Q: A proline flanked by two acidic residues marks a loop at this site on a bacterial RidA family protein. The target's sequence is: MPERKVISKAPSPALPFSKVIAYGDLVFVSGLVGRDTEGEIPHNIQGQTKQALENIRRELELAGTSLDKVLKATVFIVDMEMFGEMNAVYHSFFSADPPARSCVEVGALPDPEALLEIEVIAGR

The starting design, an 85-residue minibinder, is: GAERYMRLQLREFYRQGERLAAVQKNPERLRELLEVAAEIYFRKFARAARAALGPDFPITDEMVREFFRRARRTMDELVEIRRRQ

Folding the sequences together gives this model.
């Protein structure tokens, strides 16, 4: 039976989640927003999509995998009118054999500055 | 009429604006975020009005001007509070 391993913890011990969990050959990445390591977040959907996917890429690499191993992505967006602009940036990260995907509009995200949040499940 | 849905979404815009003001300390940056939020909540207003009053319900130029006039007053208030702190 594969072991459940915490690969990355939440940014604060007060937060009740793990950032990245591995279970055998599967890697689960919590929803990440487009905030960089300096705490800055772009004010448009294109910049936030790019930064969120860069953050996900970094976490996957720390877990020993990569974007081309992503199996499923779920995009939570605050306004579906931004879908086309989001999708254009997303496509540049997943241009060959893209993962399975859902995109849904939500009423709010925990980070009030976030226009979207992306979670992924990857193989390794 | 449409006024009920405009009031609702402007109230929700104000609440989201308060959340933004609580985390963004730079007044110029806060205004940029509030402008994006105002457009989102305008679209929520239009969608709610059409869901309730019909898919062909017209969103008039007067409604657009009034929504953004009210939204700008909220934005100006929140940004000014941040400038004083």

How does it sit?

A: The structures here are computed, and so is every verdict on binding; nothing is measured. The binder's first helix lies against the target's Pro112 and Glu113, while its second runs past the target's His43, Met82, Asp79 and Glu105. Each step makes swaps in the parent sequence, the best binder so far.

Q: Does isoleucine 81 to leucine leave binding better or worse?

A: Neither; predicted binding is about equal, and the parent stays. This position is in the third helix, where neither side chain keeps steady contact with the target.

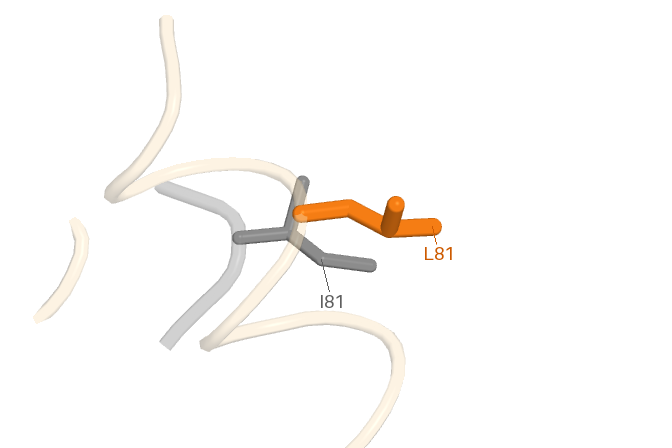
Isoleucine 81 to leucine, with the old side chain gray and the new one orange; target residues, blue in these close-ups, are too distant to appear. Only one of the repeated predictions is pictured each time, with dashes for its possible hydrogen bonds; the discussion ignores those that don't recur across predictions.

Q: Is lysine 44 to arginine affinity-enhancing, reducing or neutral?

A: Strongly enhancing, by prediction, and this becomes the parent. On the second helix, lysine only grazes the target's Val78 and Glu105. Arginine hydrogen-bonds to the target backbone at Val78, Val106 and Gly107, and rests against Gly107. The charge is unchanged, so the gain probably comes from arginine's broad, flat tip, which can serve several carbonyls at once.

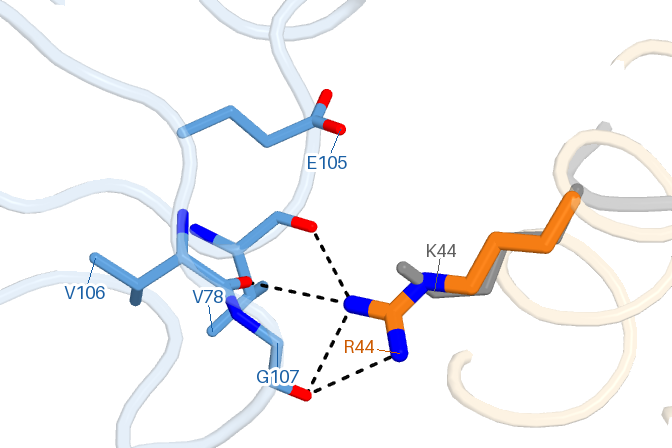
Lysine 44 to arginine, beside the target's Val78, Glu105, Val106 and Gly107.

Q: Arginine 43 to histidine: keep, cut or indifferent?

A: Cut; modelled binding worsens. Both side chains lean on the target's Glu81 from the second helix, but the salt bridge to its Asp79 becomes a hydrogen bond. A shorter, mostly neutral residue likely suits this acidic patch less well.

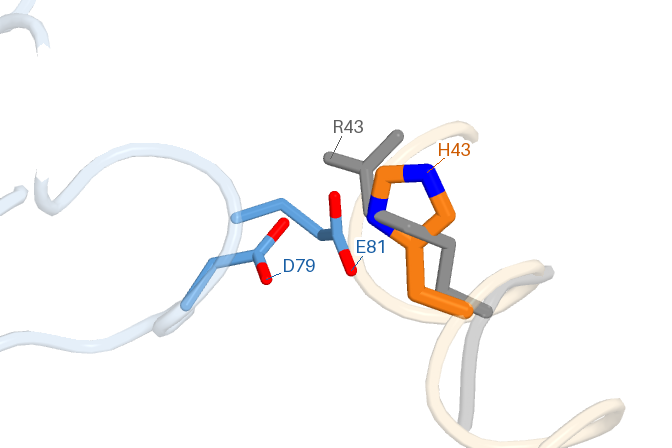
Arginine 43 to histidine, beside the target's Asp79 and Glu81.

Q: Is arginine 19 to glutamine, with glutamate 32 to aspartate, bad news?

A: Yes, very bad for predicted binding, so both are dropped. No reliable placement emerges. In the parent, Arg19 on the first helix hydrogen-bonds to the backbone of the target's Leu109 and Pro110 and lies against Pro112, while Glu32 on the second hydrogen-bonds to the target's His43. Both swaps shorten a side chain, and this step cannot apportion blame.

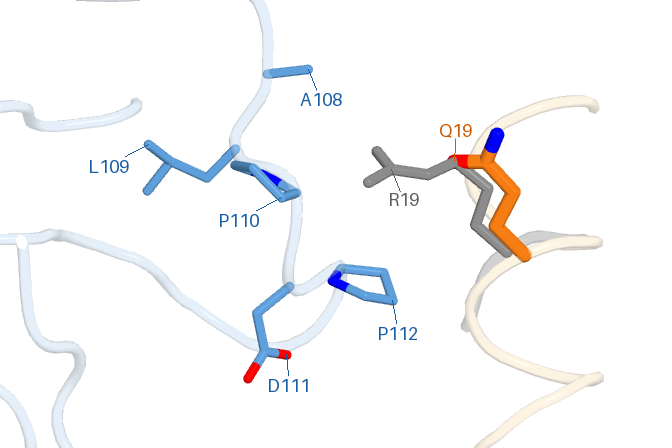
Arginine 19 to glutamine, overlaid on the earlier design's pose near the target's Leu109, Pro110 and Pro112.

Q: What follows from arginine 29 to glutamine plus arginine 43 to glutamate?

A: Binding is expected to become much weaker, and the parent stands. The variant's position is uncertain. The parent's Arg29, on the second helix, hydrogen-bonds to the target's Ile41 backbone and His43. Glutamate at binder position 43 would face the target's Asp79 and Glu81, so repulsion is plausible, though either swap could be responsible.

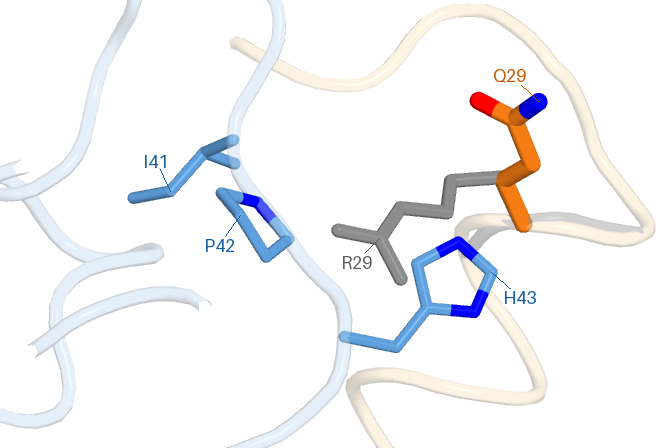
Arginine 29 to glutamine, overlaid on the earlier design's pose near the target's Ile41, Pro42 and His43.

Q: Would isoleucine 40 to arginine make a stronger or weaker candidate?

A: Far weaker, the predictions say, so it is discarded. Isoleucine, on the second helix, sits against the target's Asp79 and Met82. Arginine touches Val78 and Asp79 instead, leaving Met82 without gaining a salt bridge. This spot seems to prefer a compact hydrophobic group.

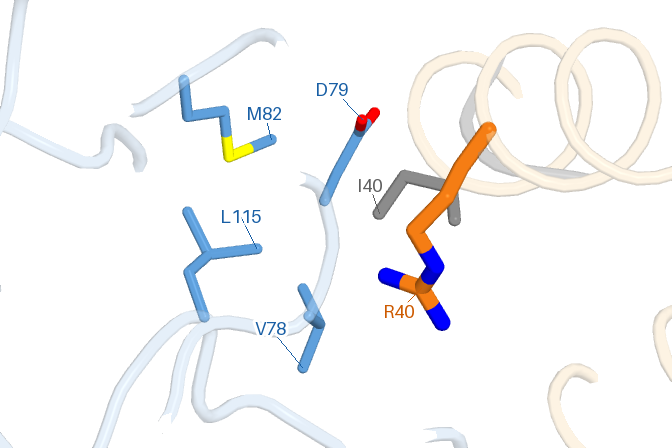
Isoleucine 40 to arginine, beside the target's Val78, Asp79 and Met82.

Q: Is binding better or worse with leucine 33 to methionine?

A: Better, as modelled, giving a new parent. From the second helix, leucine reaches only the target's Glu113. Methionine keeps that contact and adds the target's His43, presumably because its longer, flexible chain spans the gap.

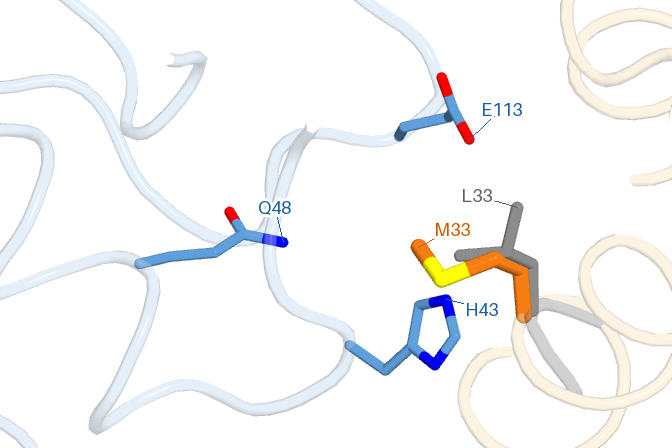
Leucine 33 to methionine, beside the target's His43, Gln48 and Glu113.

Q: How would you categorise glutamine 16 to tyrosine?

A: As sharply reducing predicted affinity, so it goes no further. Like glutamine, tyrosine hydrogen-bonds from the first helix to the target's Pro112 backbone. It also presses on that proline, while the binder's Leu20 loses contact with it. The ring may crowd out its neighbour.

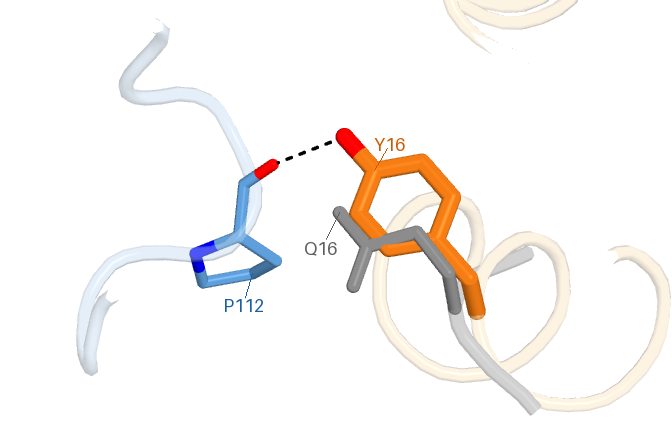
Glutamine 16 to tyrosine, beside the target's Pro112.

Q: What is your call on glutamine 24 to tryptophan?

A: Cut; computed binding worsens greatly, with no trustworthy arrangement of the complex. Glutamine, in the loop after the first helix, hydrogen-bonds to the target's Glu113. A bulky indole probably cannot take over that small polar role.

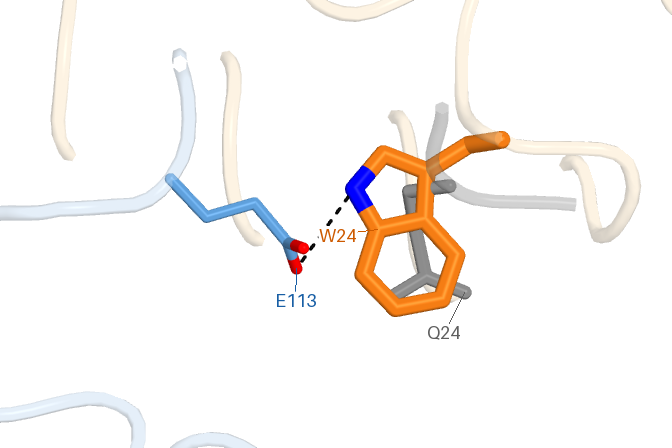
Glutamine 24 to tryptophan, beside the target's Glu113.

Q: Does valine 36 to phenylalanine spell trouble?

A: Yes, predicted binding falls, and valine stays. On the second helix it scarcely reaches the target's His43, Met82 and Leu115. Phenylalanine settles against Met82 and Leu115, but the binder's Ile40 loses Met82, suggesting that the ring displaces useful packing.

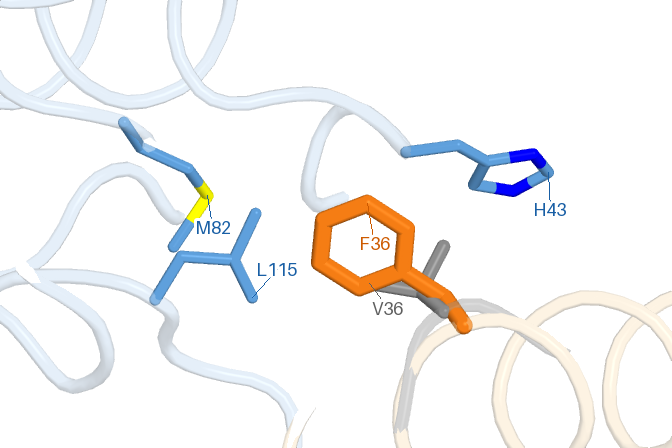
Valine 36 to phenylalanine, beside the target's His43, Met82 and Leu115.

Q: What consequence does arginine 44 to lysine have?

A: Modelled binding becomes weaker, so arginine remains. The reversal removes the hydrogen bonds to the target backbone, leaving lysine just brushing Val78 and Val106. Positive charge alone appears insufficient here.

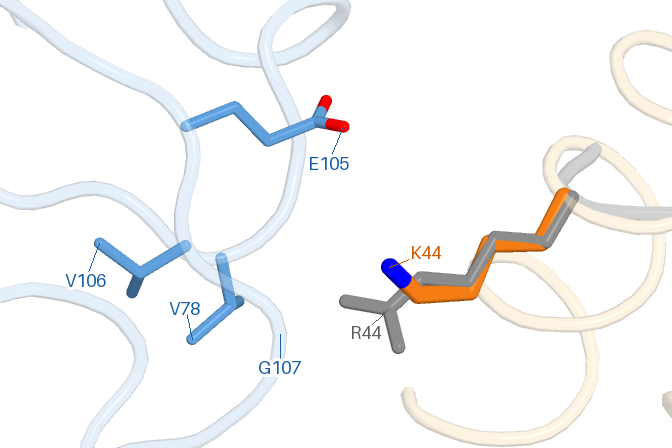
Arginine 44 to lysine, beside the target's Val78, Glu105, Val106 and Gly107.

Q: Is the glutamine 16 to phenylalanine variant stronger or weaker?

A: Much weaker in prediction, and it is set aside. The ring lies on the target's Pro112 without glutamine's hydrogen bond, and the binder's Arg19 loses its bond to the target's Leu109. Since tyrosine keeps the bond to Pro112 and also fares badly, bulk is the likelier shared problem.

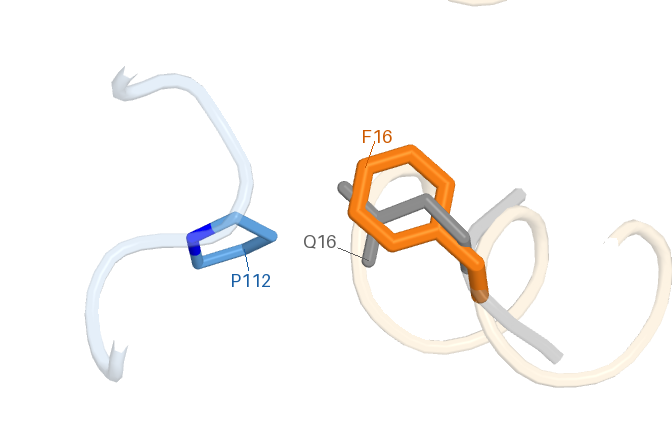
Glutamine 16 to phenylalanine, beside the target's Pro112.

Q: Better or worse: glutamate 32 to aspartate together with arginine 44 to lysine?

A: Worse, by prediction, and neither is kept. Aspartate rests on the target's His43, which glutamate only skims in this parent, while lysine again forfeits the backbone hydrogen bonds. The lysine swap alone brings a similar decline, so it may account for this one.

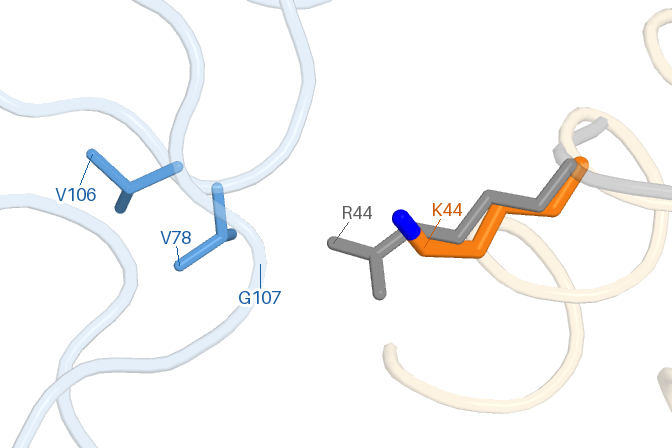
Arginine 44 to lysine, beside the target's Val78, Val106 and Gly107.

Q: Where do you class methionine 33 to phenylalanine, paired with valine 36 to methionine?

A: As enhancing predicted affinity; both enter the parent. Phenylalanine retains the target's His43 and Glu113 and adds Ile41. Methionine at 36 meets the target's His43 and Leu115, where valine falls short. Fuller packing around the histidine plausibly helps, but the credit belongs to the pair.

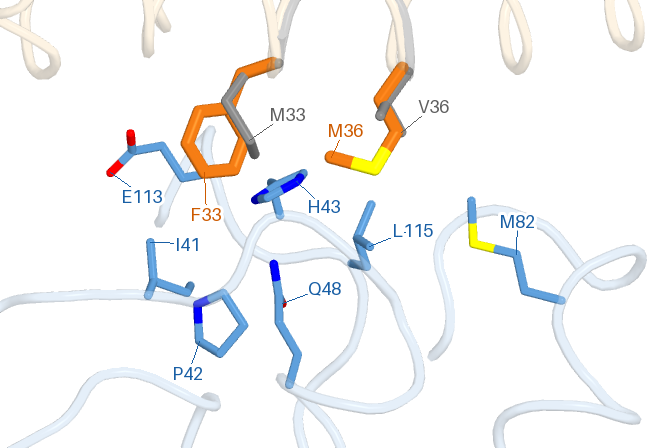
Methionine 33 to phenylalanine and valine 36 to methionine, beside target residues including Ile41, His43, Glu113 and Leu115.

Q: Keep or cut methionine 36 to phenylalanine?

A: Cut; expected binding drops steeply. The ring keeps the target's Leu115 but trades His43 for Met82, and once more the binder's Ile40 loses Met82. A flexible chain seems to fit where a rigid ring competes for room.

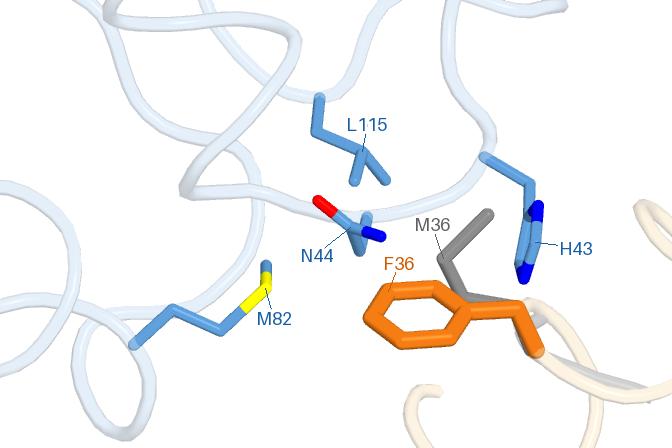
Methionine 36 to phenylalanine, beside the target's His43, Met82 and Leu115.

Q: Is arginine 19 to methionine bad news for binding?

A: Yes, the predicted loss is large, and arginine stays. The binder finds no convincing placement. Methionine is long but cannot donate hydrogen bonds to the target's Leu109 and Pro110 backbone, which likely matters.

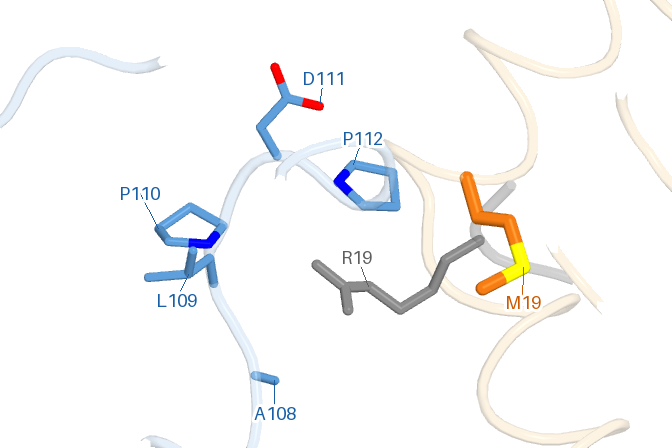
Arginine 19 to methionine, overlaid on the earlier design's pose near the target's Leu109, Pro110 and Pro112.

Q: What does leucine 20 to tyrosine do?

A: Computed binding becomes far weaker, so the parent holds. Both residues contact the target's Pro112 and Glu113 from the first helix. Elsewhere, the binder's Arg29 gains packing on the target's His43 and loses its hydrogen bond to Ile41. The larger ring may shift the binder, but these contacts hardly explain so large a drop.

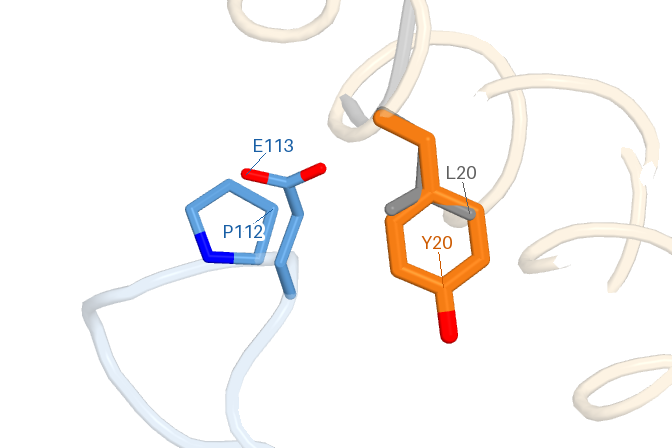
Leucine 20 to tyrosine, beside the target's Pro112 and Glu113.

Q: Would arginine 19 to phenylalanine give a stronger or weaker candidate?

A: A far weaker one, as modelled, and it is dropped. The complex has no dependable geometry. A ring could cover the target's Pro112, but like the other replacements here it lacks arginine's long reach combined with a charged, hydrogen-bonding tip.

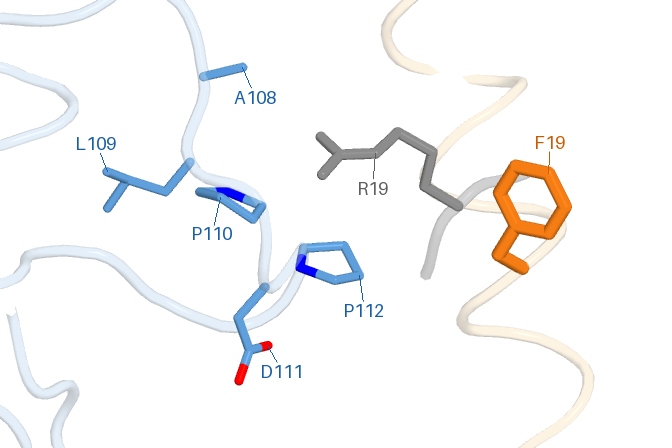
Arginine 19 to phenylalanine, overlaid on the earlier design's pose near the target's Leu109, Pro110 and Pro112.

Q: On the current parent, is glutamine 16 to phenylalanine better or worse?

A: Far worse again in prediction, so glutamine stays. Packing on the target's Pro112 replaces the backbone hydrogen bond, and the changes on the second helix do not appear to make a ring welcome here.

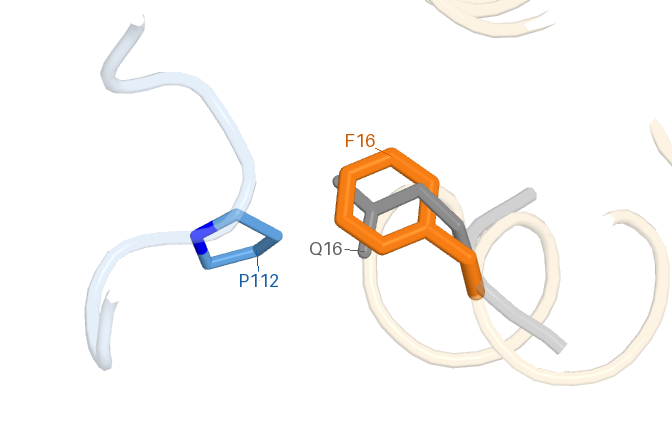
Glutamine 16 to phenylalanine, beside the target's Pro112.

Q: Which design comes out best?

A: The one carrying lysine 44 to arginine, leucine 33 to phenylalanine and valine 36 to methionine. It is predicted to bind far better than the start, with a confidently modelled interface. Its sequence is: GAERYMRLQLREFYRQGERLAAVQKNPERLREFLEMAAEIYFRRFARAARAALGPDFPITDEMVREFFRRARRTMDELVEIRRRQ

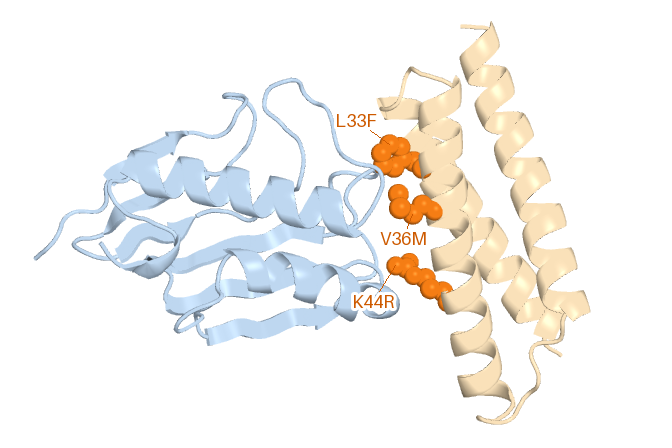
The whole final complex, with the target pale blue, the binder pale orange and the side chains that differ from the start as orange spheres.

Q: What does this target want from a binder?

A: The predictions favor arginines at binder positions 19 and 44, bonding to the target's loop backbone around Leu109 and Pro110 and around Val78 and Gly107. They favor the binder's Arg43 against the target's Asp79. Its Arg47 pairs with the target's Glu105 and its Arg29 with the Ile41 backbone, though neither is tested alone.

Around the target's Pro112 and Glu113, they favor the binder's modest-sized Gln16, Leu20 and Gln24, with its untested Val23 alongside. Across the target's His43, Leu115 and Met82, they favor hydrophobic packing from the binder's Phe33 and Met36 together, plus its compact Ile40.

They disfavor aromatic rings at binder positions 16, 19, 20, 24 and 36, arginine at 40, and giving up arginine at 19, 43 or 44, even for the equally charged lysine at 44.